# Reading a nanobody's interface with a DUF4440 protein

The target was a bacterial DUF4440 domain-containing protein: MEISIQTQEIESLEKQLIEAIKKSDIPFLESVIHEDLRFIAPNGLIVTKEMDLDSHKNKTMLVESIVSKLEEIQIINDTAIVLIVYDTKGTMLGNPIEGRFRYLRVWKQFSNGYQIIAGSCIKIES

The starting binder was a nanobody, numbered sequentially along its chain: QVQLQESGGGLVQAGGSLRLSCAASGSTLSDVRIGWYRQAPGKQREFVAISYKSTTEYAGSVKGRFTISRDNAKNTVYLQMNSLEPEDTAVYYCNVAGQFFDYWGQGTQVTVSA

Co-folded model of the target and the binder:
């Protein structure tokens, strides 16, 4: 059974995103996050691109490990909807974080590649 | 590990002023979202003011009377409270919002007498 090239591209980007988050890879994050991103964090905070990048640049959020389970990729024309679960360990402002989180992430195809335009994350039972 | 310590609360007569301070240790506050919330007895905690870089927001009930500011060299955030009213009586909390959870100070009591 052949897998769609668009699905495989999103799977690859999701793996690269995990590594970029763990390494605080600013050039990669800047390339895949849309300027008008709106992301709803588990505490209800609406996170913009600037806020997300700042958390990495200032080392206020450090992600040490992510164990992921991809739940779904749905392709709708130039848009991909991803449901993925992360078991995450790290620190925020020097305090440990640990939890299981379900992400909904929306990728959109642009002329220069895919970018994340929207998403949300909730903490789920671990 | 970040810790937040509020100070500057106390008893003041209506019309008076107070300046609250929130000092952070264990991490720098530059370019993080930080602000003030308050909780009166028997009420839910409510938003007062927030600062992120050059952006500030205020609750409607305090706009024009309260001012949030930062001193990054001292790793401290301030809330200047002017024209205080009895309805401003509450425990005031400093808050740093992260993506996964918030960090809170222990609070400082502000009491405004008629």
């Amino acid at each position: 059974m052949e897998i769609s090239i668009q699905t495989q591209e999103i799977e690859s980007l999701e793996k690269q995103l995990i590594e970029a988050i763990k390494k605080s890879d600013i050039p990669f994050l800047e390339s895949v996050i849309h300027e008008d991103l709106r992301f709803i964090a588990p505490n209800g905070l609406i996170v913009t691109k600037e806020m997300d990048l700042d958390s990495h640049k200032n080392k206020t959020m450090l992600v040490e490990s992510i164990v992921s389970k991809l739940e779904e990729i749905q392709i709708i024309n130039d848009t991909a909807i991803v449901l993925i679960v992360y078991d995450t360990k790290g620190t925020m402002l020097g305090n440990p974080i640990e939890g299981r989180f379900r992400y909904l992430r929306v990728w959109k195809q642009f002329s220069n590649g895919y970018q994340i335009i929207a998403g949300s994350c909730i903490k789920i039972e671990s | 590990q970040v810790q937040l310590q509020e100070s500057g609360g106390g008893l003041v007569q209506a019309g008076g002023s107070l300046r609250l301070s929130c000092a952070a240790s264990g991490s720098t506050l530059s370019d993080v979202r930080i602000g003030w919330y308050r909780q009166a007895p028997g009420k839910q905690r409510e938003f007062v003011a927030i600062s992120y870089k050059s952006t500030t927001e205020y609750a409607g009930s305090v706009k024009g009377r309260f001012t949030i500011s930062r001193d990054n060299a001292k790793n401290t955030v301030y809330l200047q409270m002017n024209s205080l009213e009895p309805e401003d009586t509450a425990v005031y909390y400093c808050n740093v919002a992260g993506q996964f959870f918030d960090y809170w100070g222990q609070g400082t009591q502000v009491t405004v007498s008629a």

All structures and binding effects described here were predicted, and none was measured.

## CDR1, CDR2 and neighbouring CDR3 positions

The first candidate was D31G/K53R. Binder D31, in CDR1, had only grazed target D54 and N58, while binder K53, in CDR2, had formed salt bridges with target E50 and D54. The pair scored above the starting design and became the running best. R53 kept both salt bridges, and the backbone of binder S30 gained a hydrogen bond to target N58. Removing a negative charge near an acidic helix may have helped, as may arginine's broader charged group, but the two effects were not separated.

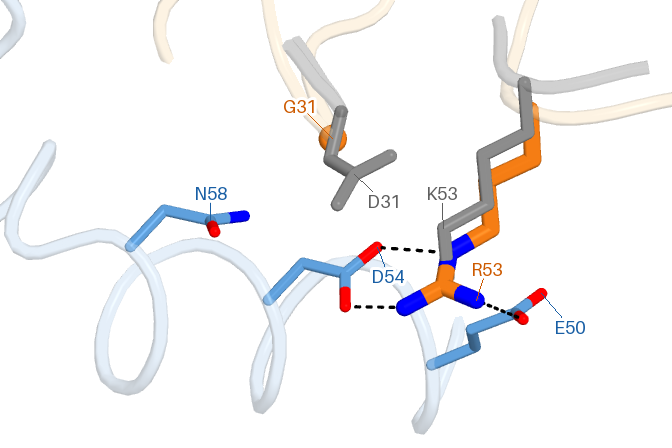
D31G/K53R beside target E50, D54 and N58, with old side chains in gray, new ones in orange and target residues in blue. Only one of the repeated predictions is pictured each time, with dashes for its possible hydrogen bonds; the text goes by what most predictions agree on, which may be fewer bonds.

Next came S30T/Y52W. Binder S30 had supplied that bond to target N58, and binder Y52 had rested against target E50 and M51, hydrogen bonding to their backbones and to D54. This candidate scored far below the running best and could not be placed reliably on the target. Tryptophan is bulkier than tyrosine and lacks its hydroxyl, a plausible cause, although T30 may have contributed.

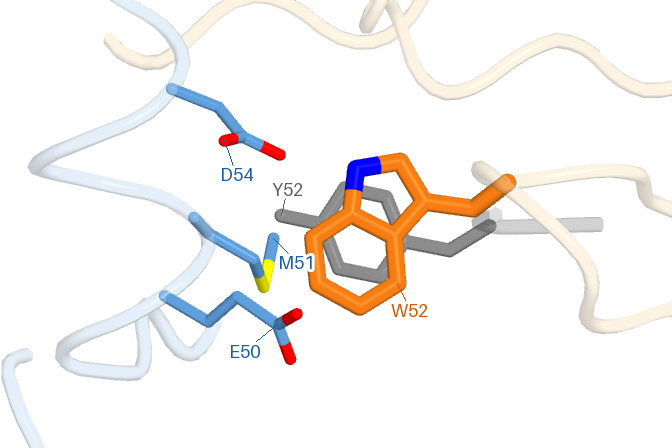
Y52W with target E50, M51 and D54.

R33N/V96L/F100T reached into CDR3. Binder R33 had lain against target L45 and M51, V96 had brushed target L93, and F100 had nestled among target P42, M92, I97 and F101. The combination scored below the running best. No dependable pose emerged, so it remains an inference that the shorter N33 and T100 left nonpolar surface uncovered.

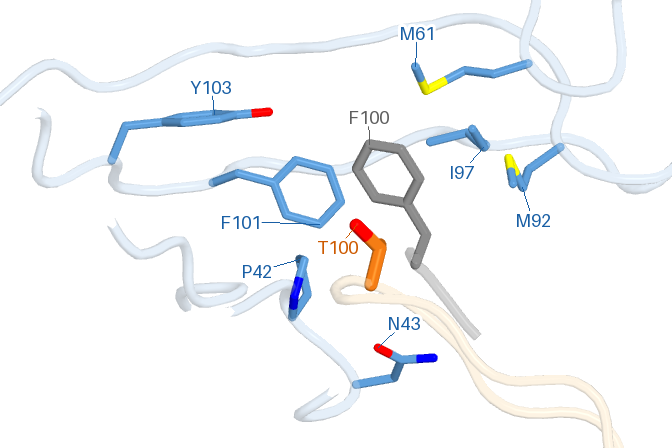
F100T, laid onto the earlier design's pose, with target residues including P42, M92, I97 and F101.

S30I changed only the CDR1 serine whose backbone bonded to target N58. It scored above the running best and was carried forward with D31G/K53R. I30 made just glancing contact with N58, while binder V96 gained contact with target L93 and binder F100 lost target M92. The gain belonged to this substitution, but the contacts did not explain it.

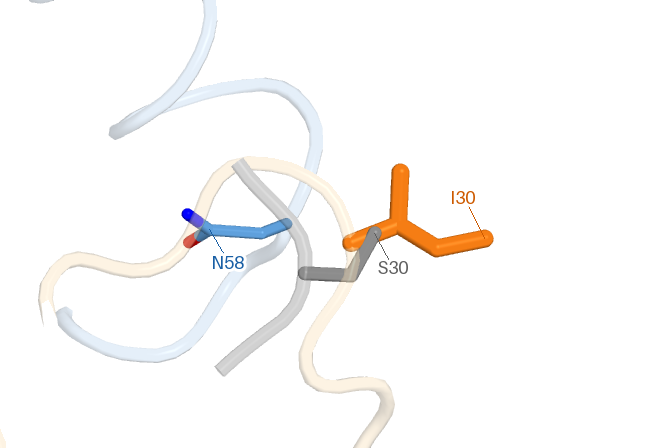
S30I beside target N58.

## CDR3 and the target loops around N43 and M92

I34V/Q99V paired binder I34, which had no consistent target contact, with binder Q99, which had leaned on target V47. The result scored far below the running best, with no trustworthy pose. Position 34 usually points into a nanobody's core, so shortening it might have disturbed the support for the loops, but either substitution could have been responsible.

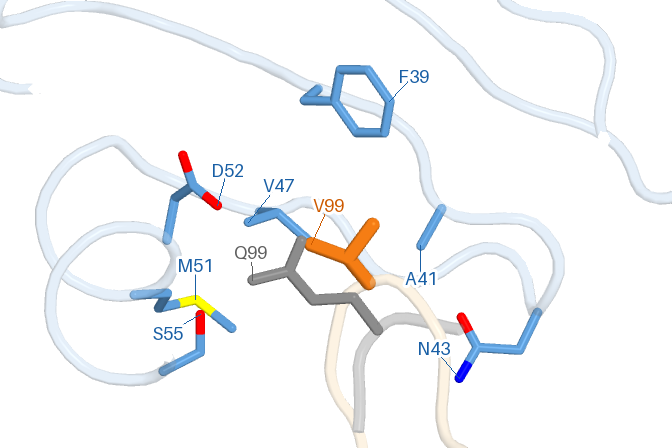
Q99V with target residues including A41, N43 and V47.

In A97K/F101G, binder A97 had lacked a steady partner, whereas binder F101 had touched target M61, I97 and F101. The candidate scored about level with the running best and was not kept. K97 only skimmed target L93, and G101 target N43. However, binder Q99 now met target M92, and binder Y103 hydrogen bonded to that methionine's backbone, perhaps offsetting the loss of the aromatic ring.

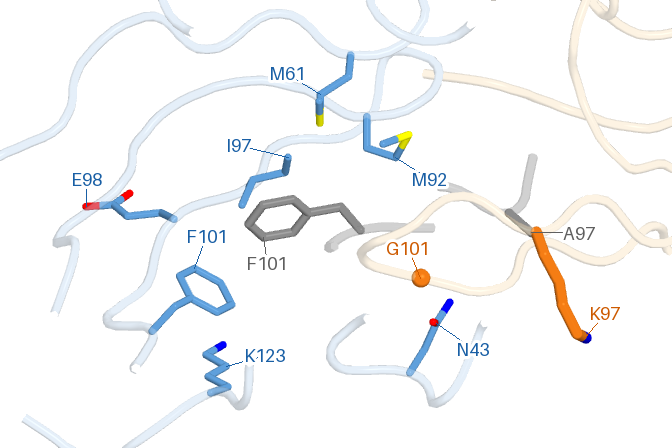
A97K/F101G with target residues including N43, M61, M92, I97 and F101.

V32R/G98A enlarged two binder residues: V32, which had sat against target N58, and G98, whose backbone had bonded to target N43. Together they scored far below the running best. R32 hydrogen bonded to target T60 and the N58 backbone, and A98 reached target M61 and M92. Yet position 98 no longer bonded to N43, binder Q99 lost target V47, and binder F100 lost target F101. The new contacts may have come at the cost of CDR3's fit.

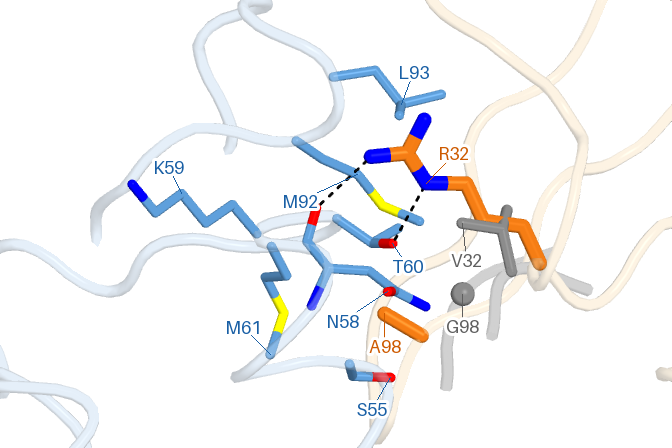
V32R/G98A with target residues including N58, T60, M61 and M92.

A97K/Q99V/F101G combined earlier substitutions. Binder A97 had made no regular contact, Q99 had met target V47, and binder F101 had covered target M61, I97 and F101. This version scored below the running best. K97 lay along target L45, and V99 touched target A41 and M92 while bonding backbone to backbone with N43. Since A97K/F101G alone had been neutral, Q99V appeared to be the liability, despite its new contacts.

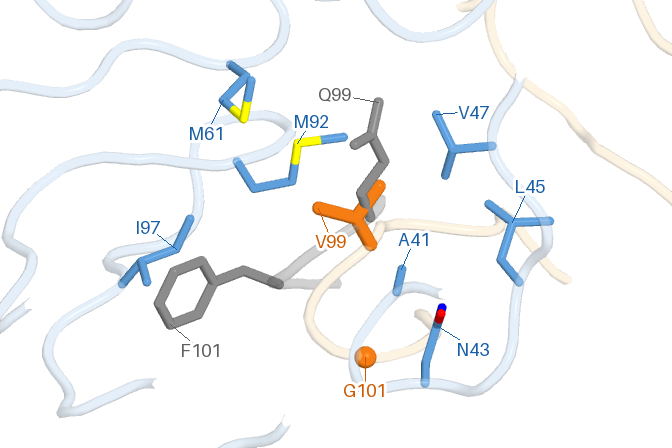
Q99V/F101G with target residues including A41, N43, V47 and M92.

R33L/G98P replaced the binder arginine resting on target L45 and the glycine bonded to target N43. It scored far below the running best. The nanobody shifted, and although L33 touched target L45 and M51, P98 scarcely reached target A41 and P42, and binder F100 lost target P42 and F101. Proline restricts the backbone and has no amide hydrogen to donate, which may suit this loop poorly.

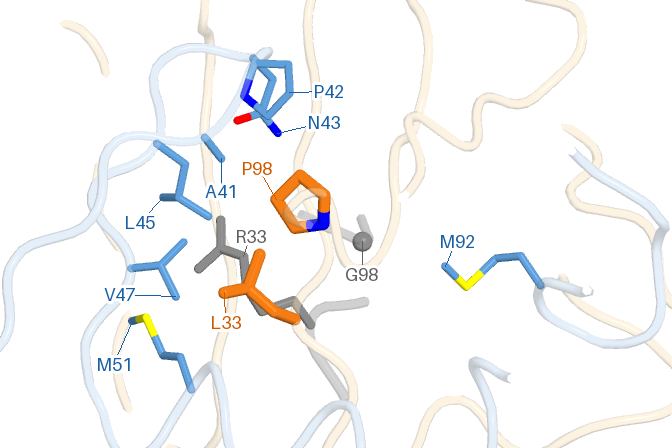
R33L/G98P with target residues including P42, N43, L45 and M51.

## The binder's aromatic residues

Y52K/Y103M exchanged two binder tyrosines. Y52 had contacted target M51 and hydrogen bonded to D54, while binder Y103 had rested on target L93. The pair scored below the running best. In an altered pose, M103 met target M92, L93 and I97, but K52 merely brushed target L45. A positive charge near the acidic helix apparently could not stand in for tyrosine's ring and hydroxyl, though neither substitution was tested alone.

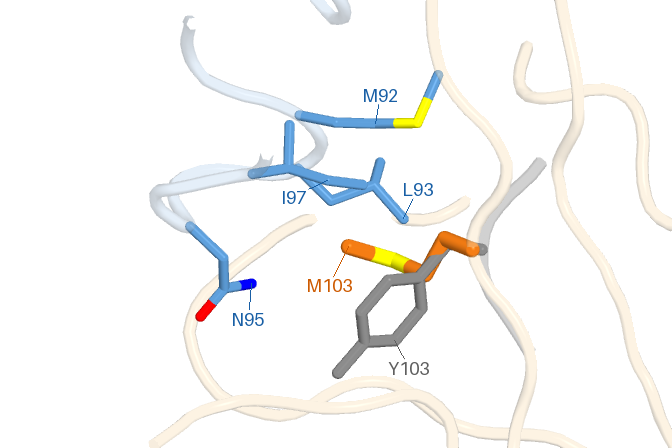
Y103M with target M92, L93, N95 and I97, the old binder laid onto the new pose.

V32A/F101L/D102N followed. Binder V32 had touched target N58, binder F101 had engaged target M61, I97 and F101, and D102 had lightly met target N43. The candidate scored far below the running best, and its placement was too uncertain to interpret. Trimming two nonpolar side chains at once may have cost packing, but the ring's loss alone was an unlikely explanation, since A97K/F101G had tolerated it.

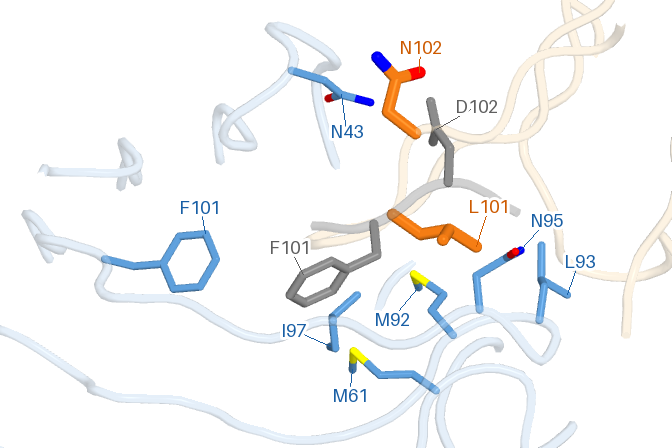
F101L/D102N with target residues including N43, M61, I97 and F101.

F100W/D102I altered binder F100, then surrounded by target P42, M61, F101, Y103 and C121, and binder D102, at the fringe of target N43. It scored below the running best. W100 reached target I21 and Y86 and hydrogen bonded to D52, while I102 met target P42, N43 and F101. The pose moved, however, and binder G98 lost its bond to N43. The larger side chains probably fitted only by displacing their neighbours.

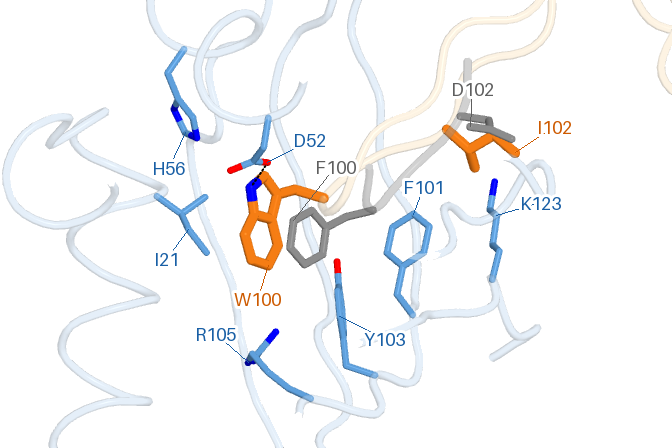
F100W/D102I with target residues including I21, D52, F101 and Y103, the old binder laid onto the new pose.

## CDR3 positions 96 to 101 and the CDR2 salt bridges

Q99V was then tried alone, replacing the binder glutamine that lay against target V47. It scored below the running best. V99 contacted target A41, M61 and M92 and made backbone hydrogen bonds with N43, but binder G98 lost its own bond there and binder V96 lost target L93. The short, branched valine seemed to rearrange the loop, gaining contacts at its neighbours' expense.

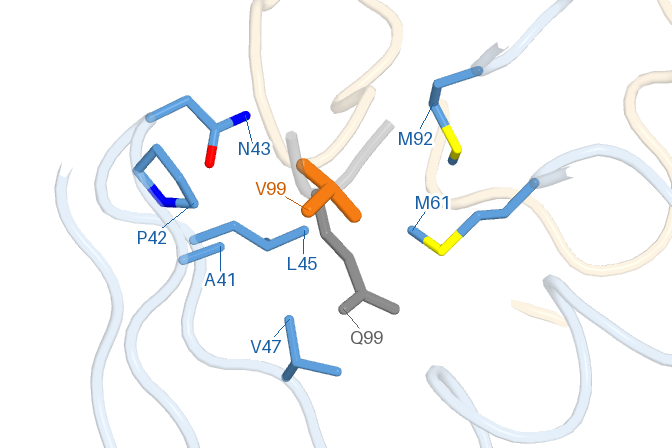
Q99V with target residues including A41, N43, V47, M61 and M92.

R53Y/V96D changed binder R53, salt bridged to target E50 and D54, and binder V96, which sat against target L93. The candidate scored far below the running best and yielded no credible pose. Both substitutions could have hurt: tyrosine gave up the complementary charge, and aspartate put a carboxylate, which is costly to strip of water, beside a leucine.

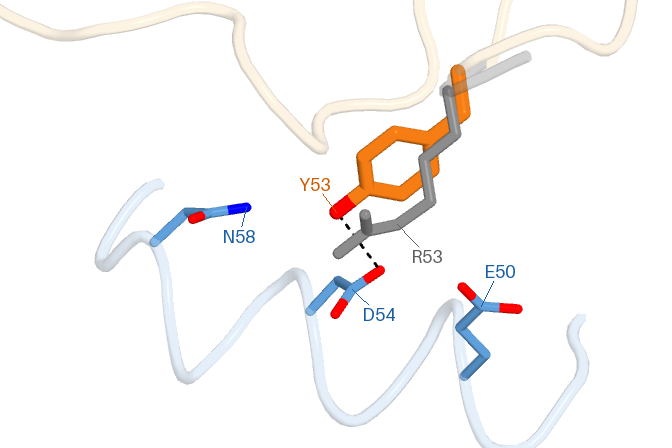
R53Y with target E50, D54 and N58.

A97K/G98A/F101G returned to binder A97, which lacked a stable contact, G98, bonded to target N43, and binder F101, which lay on target M61, I97 and F101. It scored above the running best, and all three substitutions were carried forward. K97 hydrogen bonded to the backbone of target N43 and rested on L45, while the backbones of A98 and G101 also bonded to N43. Binder A98, Q99 and F100 all touched target M92.

Only G98A distinguished this candidate from the neutral A97K/F101G, so one methyl group made the difference in this setting. The same substitution had accompanied V32R in a large drop. Either that arginine had outweighed it, or alanine needed the changes at 97 and 101 to settle the loop around N43.

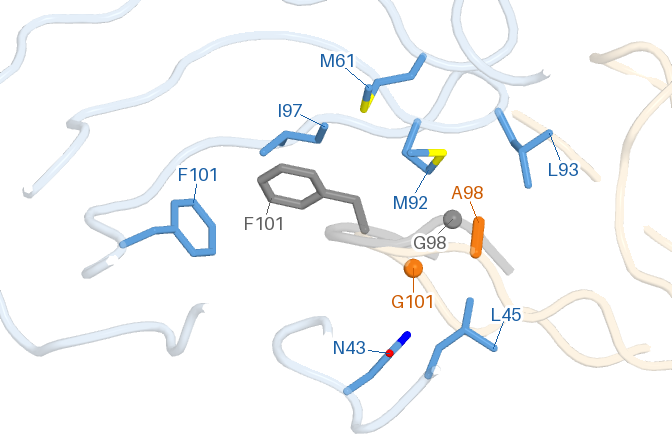
G98A/F101G with target residues including N43, L45, M61 and M92.

## The hydrophobic patch and the acidic helix

R53N/F100E/Y103L spanned the interface. Binder R53 had paired with target E50 and D54, and F100 had sat among target P42, M61, M92, I97 and F101. Binder Y103 had touched target L93 and N95 and bonded to the M92 backbone. The candidate scored far below the running best, without a reliable pose. Lost salt bridges, a charge in a nonpolar patch and a missing hydroxyl were all plausible causes.

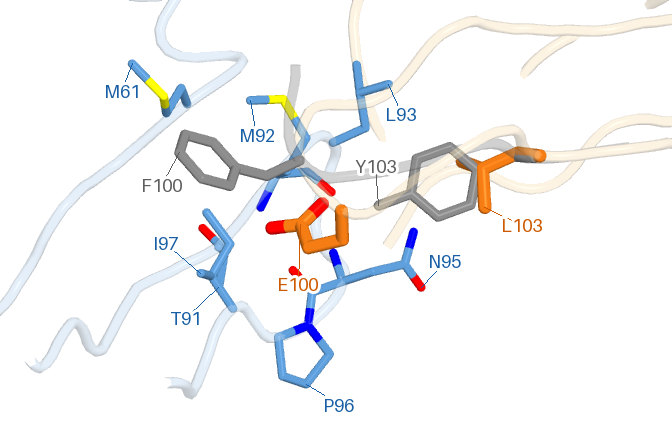
F100E/Y103L, laid onto the earlier design's pose, with target residues including M61, M92, L93 and I97.

F100M/G101N/Y103Q replaced binder F100 in that patch, G101 with its backbone bond to target N43, and binder Y103 alongside target M92, L93 and N95. This set scored far below the running best. M100 retained target P42, I97 and F101 but not M61 or M92. N101 kept the N43 bond and added one to the target M92 backbone, and Q103 bonded to target N95. The new polar contacts apparently did not repay the loss of two aromatic surfaces.

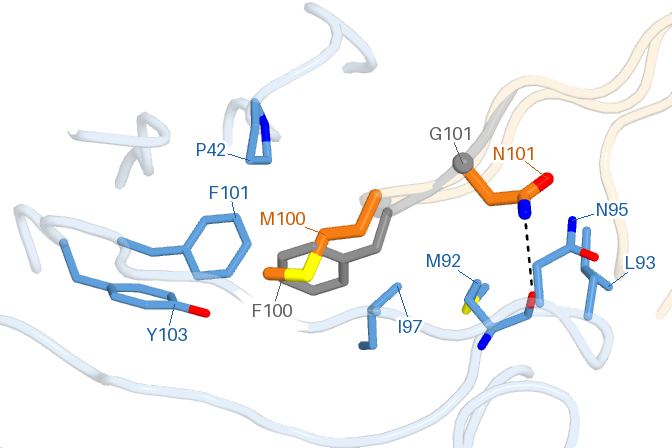
F100M/G101N with target residues including P42, M92, L93, I97 and F101.

S27L/G31R lay in CDR1, where binder S27 had touched target L93 and G31 had just approached target D54 and N58. The pair scored far below the running best. R31 formed a salt bridge with D54, but L27 hardly met L93. Binder Q1 lost target N95, V2 lost its backbone bond to target L93, and Y52 lost its packing against target E50. The added bulk may have loosened more than one salt bridge could restore.

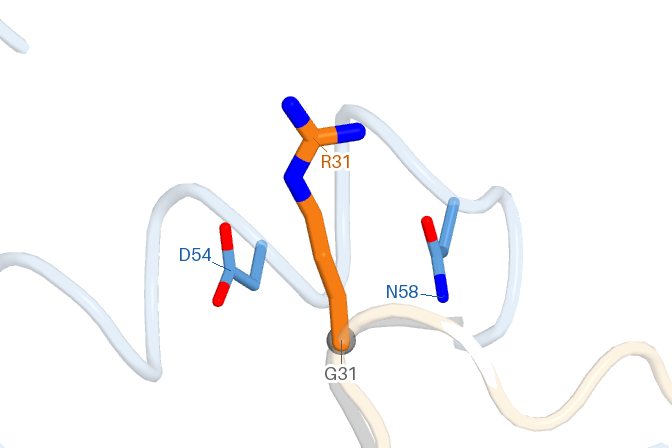
G31R beside target D54 and N58.

## The whole interface

The best design overall carried S30I/D31G/K53R/A97K/G98A/F101G: QVQLQESGGGLVQAGGSLRLSCAASGSTLIGVRIGWYRQAPGKQREFVAISYRSTTEYAGSVKGRFTISRDNAKNTVYLQMNSLEPEDTAVYYCNVKAQFGDYWGQGTQVTVSA

It scored far above the starting design, and its interface was predicted with moderate confidence.

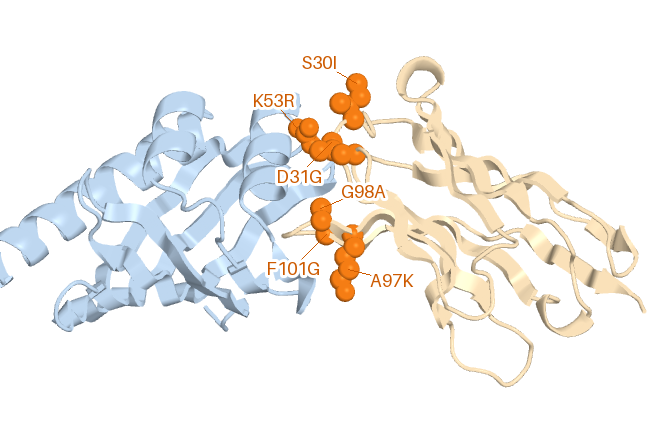
The final complex, with the target in pale blue, the binder in pale orange and side chains that differ from the start as orange spheres.

Along the target's E50 to N58 helix, the predictions favored a positive residue at binder position 53 and tyrosine at 52, supplying salt bridges, packing and hydrogen bonds. Nearby, they favored isoleucine at 30, and the best design had a small, uncharged glycine at 31.

In CDR3, they favored K97, A98 and G101 together, arranged to hydrogen bond with target N43, and glutamine over valine at 99. Binder F100 covered the nonpolar patch of target P42, M61, M92, I97 and F101. Binder V96, Y103, S27 and the N-terminal Q1 and V2 held the target's M92 to N95 stretch through packing and bonds to its backbone.

The predictions disfavored candidates with acidic residues at binder 96 or 100, proline at 98, bulkier residues at 27, 31 or 32, or replacements for binder R33, Y52, F100 or Y103. Most of these warnings came from combined substitutions, so individual blame remained uncertain. New contacts were repeatedly not enough when they displaced those the rest of the binder already made.